# Editing an antibody against the flagellar protein FliT

How can antibody loops grip a helical surface where charged and oily side chains lie close together? This was the problem posed by FliT from Paenibacillus. Burying its hydrophobic side chains meant also approaching charged groups, which give up water at a cost unless they find new partners. All structures and binding changes here were computational predictions, not observations.

Target sequence: MDNVIDQLEEITQSIMVSLSHSSFEDLENFVEERQRIIDHINHLKLEKPITSEQFIRLQEILKCDPLILDKMLELKNEASNWLQQRGQAKVRSHAYEMVYTPDSILMDKKN

Starting antibody Fv: VH: QVQLQESGPGLVKPSETLSLTCSISGVSISDDYGSWIRQSPGKGLEWIGYINPRGKINYNPSLKSRLTISVDTSKNQFSLKITSVTAADTAVYYCASGRFARLRVLGYWGQGTPVTVSS VL: EIVLTQSPATLSVSPGGRASLSCRASQSVDFFLSWYQQKPGQAPRLVIYGDSKLGTDISPRFSGSRSGTDFNLTISRMQSGDFAVYFCQQYFDRPATFGQGTKLEIK

Predicted complex (target, then binder):
Amino acid sequence: MDNVIDQLEEITQSIMVSLSHSSFEDLENFVEERQRIIDHINHLKLEKPITSEQFIRLQEILKCDPLILDKMLELKNEASNWLQQRGQAKVRSHAYEMVYTPDSILMDKKN
Amino acid sequence: QVQLQESGPGLVKPSETLSLTCSISGVSISDDYGSWIRQSPGKGLEWIGYINPRGKINYNPSLKSRLTISVDTSKNQFSLKITSVTAADTAVYYCASGRFARLRVLGYWGQGTPVTVSS
Amino acid sequence: EIVLTQSPATLSVSPGGRASLSCRASQSVDFFLSWYQQKPGQAPRLVIYGDSKLGTDISPRFSGSRSGTDFNLTISRMQSGDFAVYFCQQYFDRPATFGQGTKLEIK
Repeated sequence: MDNVIDQLEEITQSIMVSLSHSSFEDLENFVEERQRIIDHINHLKLEKPITSEQFIRLQEILKCDPLILDKMLELKNEASNWLQQRGQAKVRSHAYEMVYTPDSILMDKKN
Repeated sequence: QVQLQESGPGLVKPSETLSLTCSISGVSISDDYGSWIRQSPGKGLEWIGYINPRGKINYNPSLKSRLTISVDTSKNQFSLKITSVTAADTAVYYCASGRFARLRVLGYWGQGTPVTVSS
Repeated sequence: EIVLTQSPATLSVSPGGRASLSCRASQSVDFFLSWYQQKPGQAPRLVIYGDSKLGTDISPRFSGSRSGTDFNLTISRMQSGDFAVYFCQQYFDRPATFGQGTKLEIK
């Protein structure tokens, strides 16, 4: 578990250092790899509950999500505006519509 | 186009310090991390360590006491020093880098520089 | 540290054939395994990462798979440029480690 949280922390810190200079492709690659790591964390949680320390680590890492999402939306809007100015607004890239769901690993089923 | 190039002395005497520099072009080192890998004739590929632009360093524990990895953002370079070298440090040395989301995945490599430790 | 054991040491394949290379980890590395191609006098080149994802500009003739701690690299319709040494690498735990390589040569 800790090694997988380390991986999530490292990619998140890396994208945050360069967020202002990141291309949409850089953010797409980040979202894809992030989702694989989150899916793996959720799988591990089914076998062994995460500790309070691990939960706190995850919360701190995921605090970056709003900033990353804002940058993705910014780049999506810039690309849409550029295409509209050239009369290509109807040709939209699927890459700009990626779903970014930051909170799945912190959600537990309450019973 | 991201390109990495190693430079430094090809011959180092035993007990001295091996010092190598990796120059990066096509991207700022503040946007990527730097890794060092070596390949010896009989032992294959060995990971040495990496540094990110924020100064976080991870060394191979077996080498940690002799290693220094550092970055110079003004020159877009990062470097490796290994102290107290022996013949076991003879290898081709590579610098490598990954994209932001694939920090430990080595997507870009230099061409490698051979280093021989010999009297 | 995690040991990666590659097999076979050498594999001979006819052009147009199919190659399957094996890498076994001494303990779980989850999906944090990559494959590199190295030709004589050249640096390694990333082929597969995350057990199955293609590296940049890598042909879909390359594929990766995982079963537990066993990983495979498969190359379909072998071309002249595919004959090289292949290394697996785990990036799950520190230190990152490499397999000893499989030489893929023309039959």

Binder residues are marked HC (heavy chain) or LC (light chain) and numbered sequentially along each chain. Unmarked residues belong to the target.

In the starting model, HC CDR-H3 reached across E10, S14, I15, D26 and F30, while the LC loops lay near N3, Q7, R36, I37 and H40. This design served as the first running best.

## Trial 1: LC Y91S

It seemed from the prediction that LC Y91S was strongly unfavorable to binding. The CDR-L3 tyrosine had hydrogen-bonded to Q7 through its backbone, and the serine variant could not be placed reliably on the target. Serine has the same backbone atoms, so the larger side chain may have supported the loop.

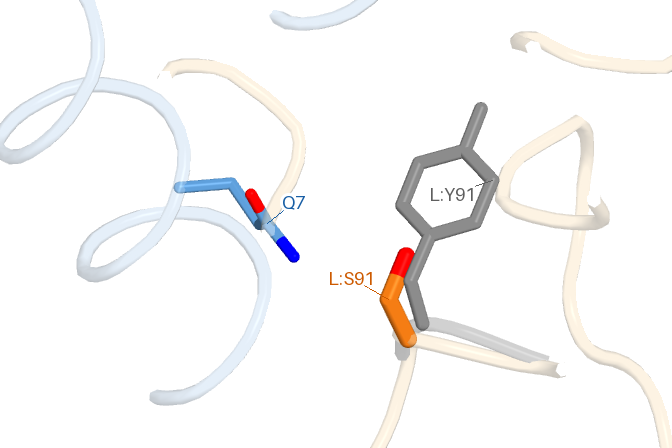
LC Y91S near target Q7, with the old side chain in gray, the new one in orange and target residues in blue. Dashes in these pictures mark polar contacts in a single prediction; the text counts only contacts that most of the models share.

## Trial 2: HC R104N

For HC R104N, the predicted effect on binding was highly unfavorable. The CDR-H3 arginine had formed a salt bridge with E10, whereas asparagine gave no dependable bound structure. Being shorter and neutral, it probably could not replace that charge pairing.

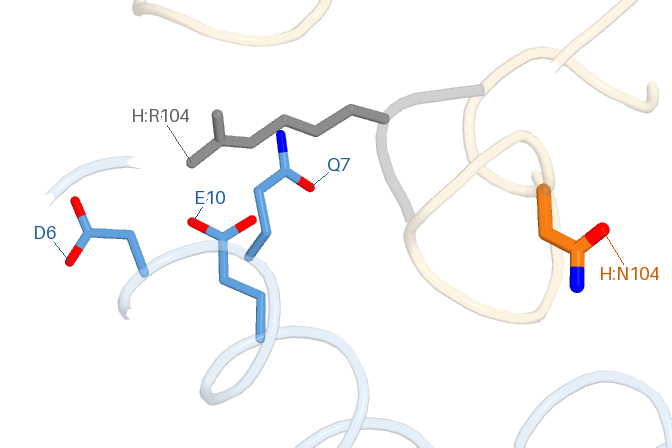
HC R104N laid onto the earlier design's pose, with target D6, Q7 and E10.

## Trial 3: HC S30D and HC R54H

Computationally, the binder carrying HC S30D and HC R54H bound comparably to the running best, which stayed in place. In CDR-H1, serine had grazed V17 and S18, and aspartate grazed only V17. In CDR-H2, histidine kept the arginine's contact with V17 and added Q13, while HC F100 lost contact with S14. These changes may have been minor or may have cancelled.

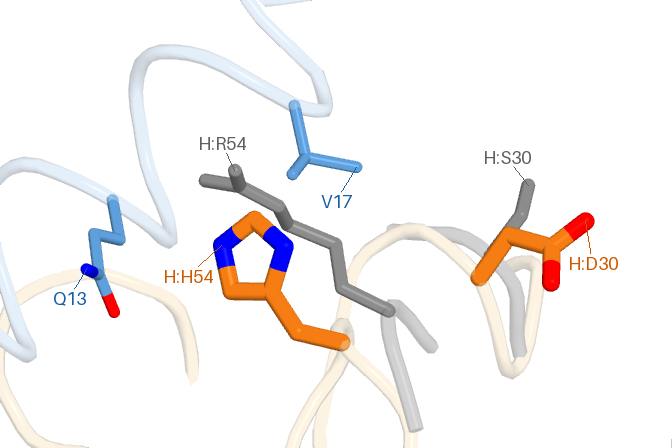
HC S30D and HC R54H with target Q13 and V17.

## Trial 4: HC R104Y

HC R104Y rendered the binder much less potent in the prediction. The arginine's salt bridge to E10 gave way to an uncertain binding arrangement. Tyrosine offers bulk and a hydrogen-bond donor but, like asparagine, no positive charge, suggesting that charge mattered here.

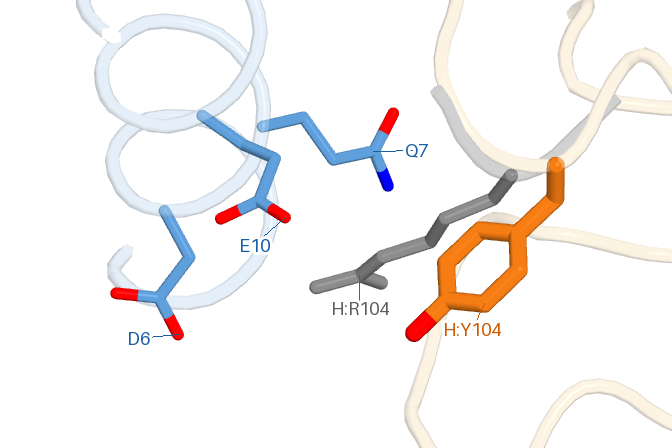
HC R104Y with target D6, Q7 and E10.

## Trial 5: HC D31L

Carrying HC D31L, the binder was predicted to bind better, and it became the running best. The CDR-H1 aspartate had touched and hydrogen-bonded to S18. Leucine made no lasting target contact, and HC F100 lost its packing against S14, so the contacts did not explain the gain. Removing a negative charge near an acidic target may have helped.

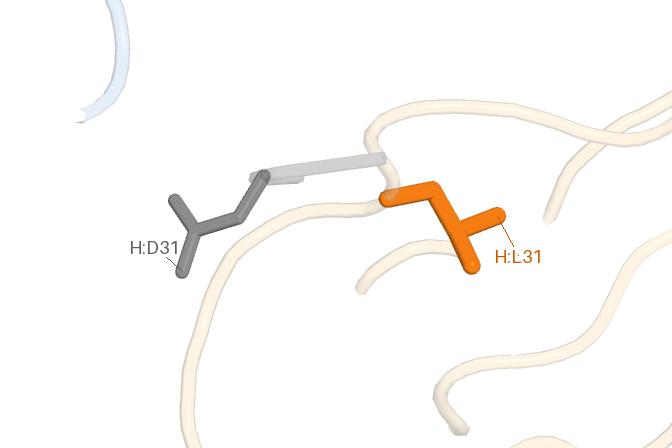
HC D31L, with the old binder laid onto the new pose and no target residue close enough to draw.

## Trial 6: LC F31E

With LC F31E, the binder was expected to bind far more weakly than the running best. The CDR-L1 phenylalanine had rested against R36, I37 and H40, but the glutamate variant had no well-defined pose. Although glutamate might pair with arginine, it probably made a poor substitute for a ring covering this partly hydrophobic patch.

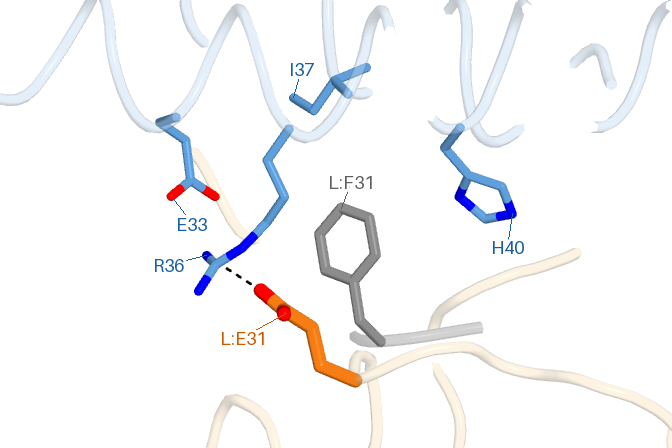
LC F31E with target E33, R36, I37 and H40.

## Trial 7: HC L103Y

HC L103Y, placed in the running best, seemed unfavorable to predicted binding. The CDR-H3 leucine had packed against E10 and S14, whereas tyrosine contacted I11. LC F32 gained contact with I37, but HC A101 lost E33 and HC R104 lost Q7. The larger ring may have displaced its neighbours in the loop.

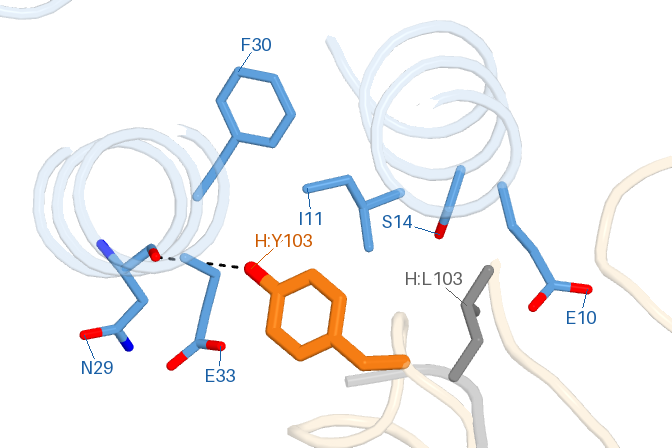
HC L103Y with target E10, I11, S14, N29, F30 and E33.

## Trial 8: LC D30N

The modelled effect of LC D30N on binding was severely unfavorable. The CDR-L1 aspartate had lain against H40 and hydrogen-bonded to it, while asparagine left the complex poorly determined. The two side chains are nearly the same shape, so the carboxylate's charge or its second acceptor oxygen probably mattered.

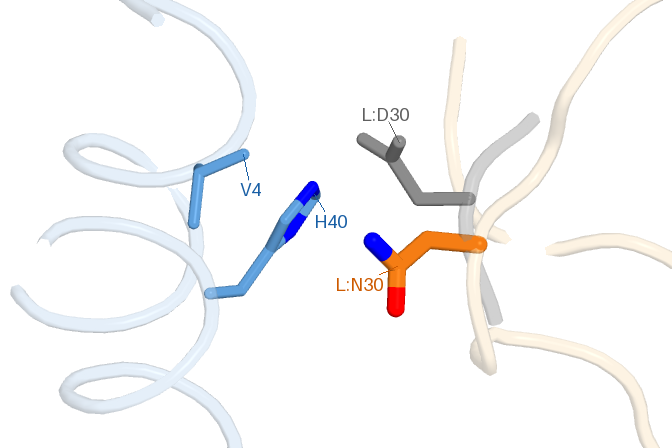
LC D30N with target V4 and H40.

## Trial 9: LC D93Y

Computationally, the binder carrying LC D93Y bound unfavorably compared with the running best. In CDR-L3, tyrosine packed against N3, which aspartate had only brushed. HC L31, LC F32 and LC F92 also gained contacts with V17, I37 and V4, respectively. However, HC F100 lost I15 and D26, and HC A101 lost E33. Gains at the edge may have come at the expense of CDR-H3's fit.

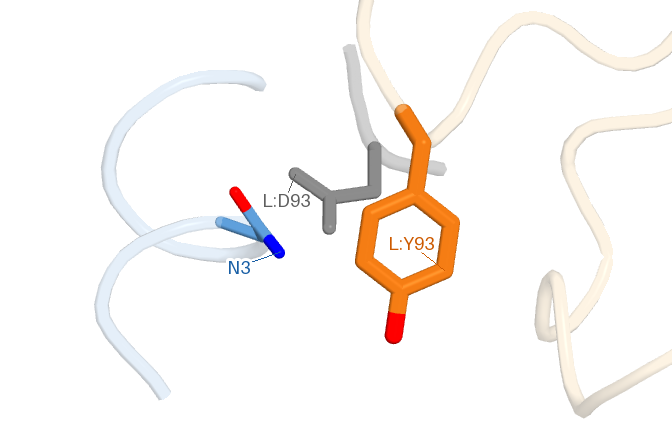
LC D93Y with target N3.

## Trial 10: LC F31E and LC F92L

Together, LC F31E and LC F92L made the binder far less potent in the model. The first ring had covered R36, I37 and H40, and the second, in CDR-L3, had touched N3. No trustworthy pose emerged without them. LC F31E alone had done similar harm, so the effect of LC F92L remained unknown.

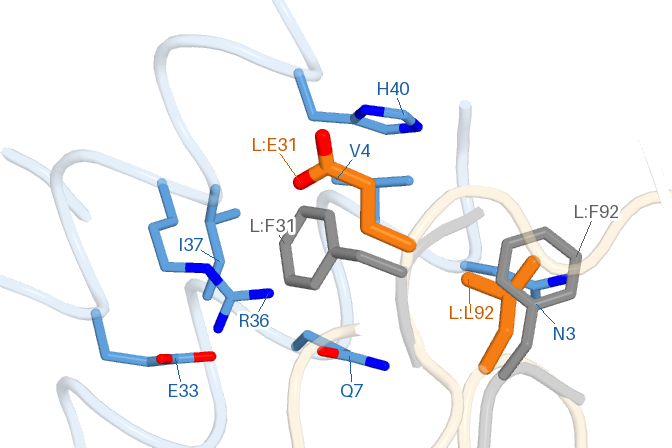
LC F31E and LC F92L with target N3, V4, Q7, E33, R36, I37 and H40.

## Trial 11: HC Y33I

Carrying HC Y33I, the binder was predicted to bind like the running best, and the edit was not kept. Neither side chain at this CDR-H1 position held a consistent contact with the target, which plausibly explained the tolerance.

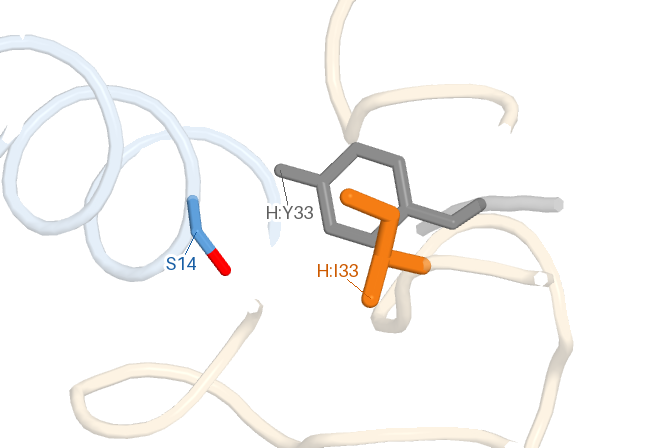
HC Y33I with target S14.

## Trial 12: HC Y33L and HC F100I

The binder with HC Y33L and HC F100I was computed to bind more strongly than the running best, and both edits were carried forward. HC position 33 still made no stable target contact. In CDR-H3, isoleucine kept the phenylalanine's packing on I15 and D26 but lost the S18 contact and a backbone hydrogen bond to S14. A smaller branched side chain may have fitted more comfortably, but the contacts showed no obvious gain, and neither edit was tested alone.

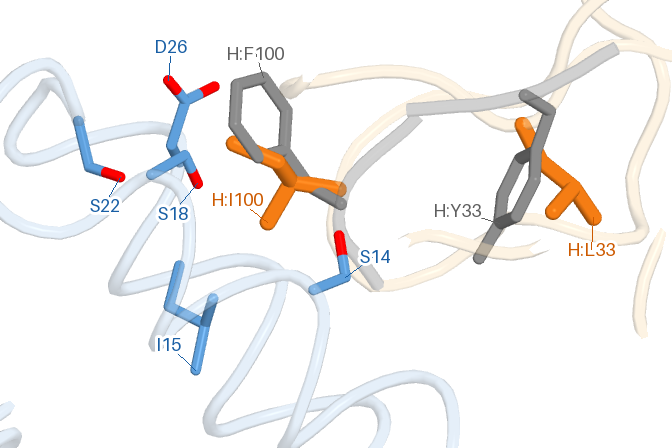
HC Y33L and HC F100I with target S14, I15, S18, S22 and D26.

## Trial 13: LC K53R

LC K53R seemed inconsequential for predicted binding and was not retained. The CDR-L2 lysine had formed a salt bridge with E32. Arginine instead lay against the like-charged R36, and LC D93 lost its hydrogen bond to N3. Arginines can stack despite their charges, which may have offset these losses.

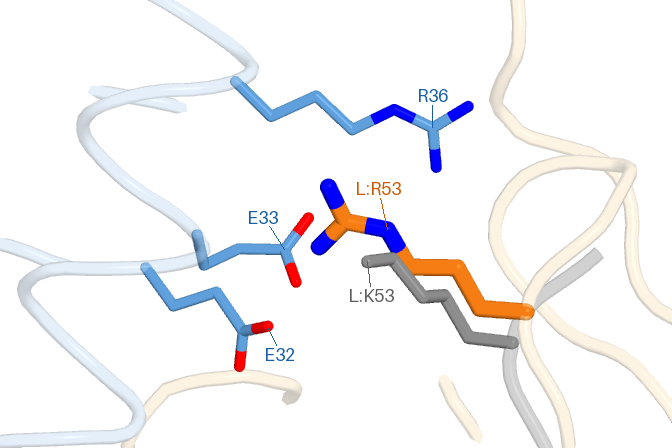
LC K53R with target E32, E33 and R36.

## Trial 14: HC R102I

For HC R102I, the computed effect on binding was strongly unfavorable. The CDR-H3 arginine had touched N29 and formed a salt bridge with E33. Isoleucine merely packed against E33, probably leaving that carboxylate covered without a partner. A new salt bridge between HC R54 and E9 did not make up the difference.

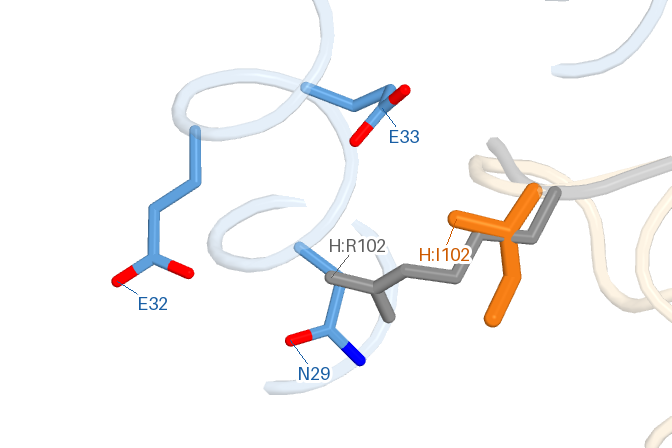
HC R102I with target N29, E32 and E33.

## Trial 15: LC F31E

Computationally, LC F31E in the updated binder compared very unfavorably with the running best. Replacing the ring that covered R36, I37 and H40 again left no credible pose. The intervening HC edits had apparently not reduced the need for this contact.

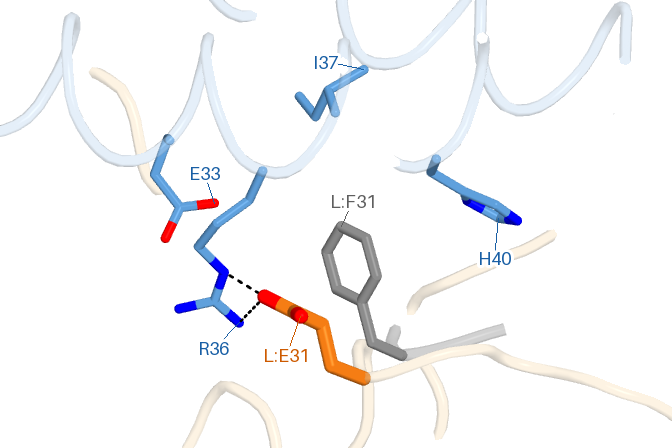
LC F31E with target E33, R36, I37 and H40.

## Trial 16: LC F31W and LC G50D

LC F31W with LC G50D rendered the binder less potent in the prediction. Tryptophan preserved the packing on R36, I37 and H40 and added a hydrogen bond to E33. In CDR-L2, aspartate lost the glycine's backbone hydrogen bond to R36 and brought a negative charge close to E33.

The HC shifted too, gaining contacts with Q13, S14 and S18 but losing those with Q7 and N29, along with the salt bridge from HC R99 to D26. Charge repulsion was a plausible cause, although the two edits could not be separated.

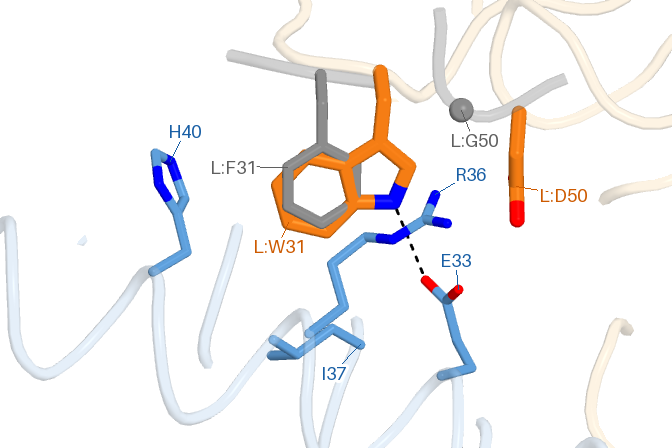
LC F31W and LC G50D with target E33, R36, I37 and H40.

## Trial 17: LC Y91F

Carrying LC Y91F, the binder was predicted to bind much worse than the running best. The backbone hydrogen bond to Q7 survived. HC L103 lost contact with E10, while HC P53 gained Q13, HC I100 gained S18 and HC R99 formed a salt bridge with E25. These changes did not readily explain so large a drop. Taken with the serine result, it suggested that both the ring and its hydroxyl were needed.

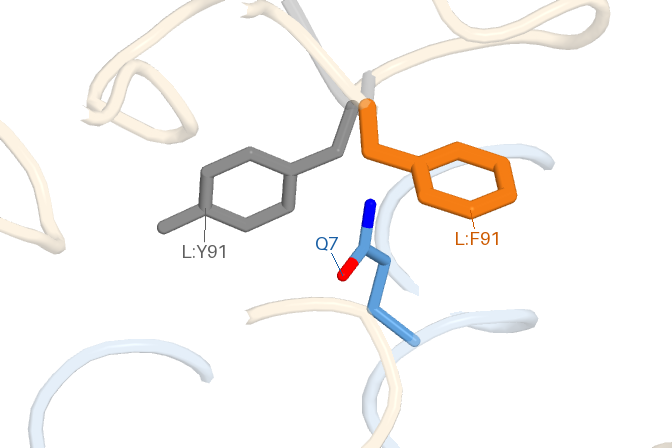
LC Y91F with target Q7.

## Trial 18: HC L103P

With HC L103P, the binder was expected to bind more strongly than the running best, and the edit was kept. Proline retained the leucine's contact with E10 but not with S14. HC A101 gained a backbone hydrogen bond to S14, HC P53 reached Q13, and LC F32 met I37. Compact and rigid, proline may have set CDR-H3 in a suitable shape without the crowding inferred for tyrosine.

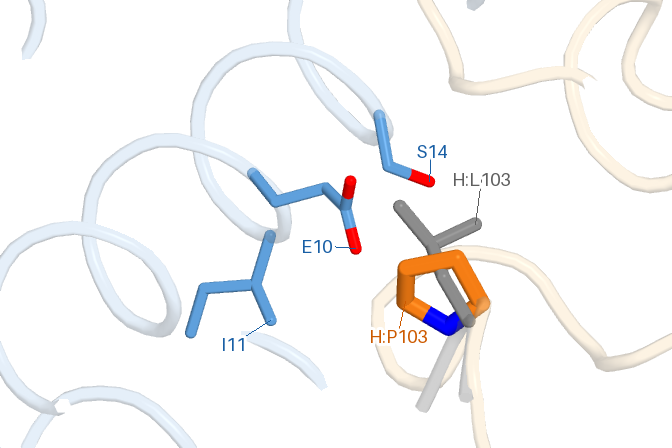
HC L103P with target E10, I11 and S14.

## The resulting design

The overall best carried HC D31L, HC Y33L, HC F100I and HC L103P, with the LC unchanged. It was predicted to bind far better than the starting design, through a confidently modelled interface.

Final sequence: VH: QVQLQESGPGLVKPSETLSLTCSISGVSISLDLGSWIRQSPGKGLEWIGYINPRGKINYNPSLKSRLTISVDTSKNQFSLKITSVTAADTAVYYCASGRIARPRVLGYWGQGTPVTVSS VL: EIVLTQSPATLSVSPGGRASLSCRASQSVDFFLSWYQQKPGQAPRLVIYGDSKLGTDISPRFSGSRSGTDFNLTISRMQSGDFAVYFCQQYFDRPATFGQGTKLEIK

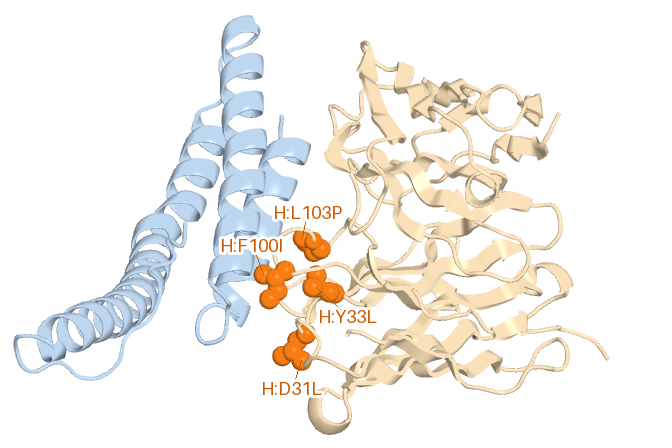
The whole final complex, with the target in pale blue, the binder in pale orange and side chains that differ from the start as orange spheres.

## What this target wants from a binder

The predictions favored positive charges facing the target's acids: HC R104 at E10, and HC R102 at E32 and E33. Between these arginines they favored a compact proline at HC 103. Nearby, isoleucine at HC 100 covered I15 and D26, though its benefit appeared only together with HC Y33L. Leucine was preferred to aspartate at HC 31, while HC 33 tolerated aliphatic side chains.

On the LC, the predictions favored an aromatic ring at position 31 over R36, I37 and H40, aspartate at 30 beside H40, and tyrosine specifically at 91 near Q7. Salt bridges from HC R99 to D26, LC D51 to R36 and LC R94 to E10 also supported the modelled interface, but these positions were never edited.

The changes to avoid were neutral replacements for HC R102, HC R104 or LC D30, glutamate at LC 31, tyrosine at HC 103 or LC 93, and probably an acid at LC 50. Overall, the predictions favored preserving these charge pairs and aromatic contacts while refining the shape of the HC loops.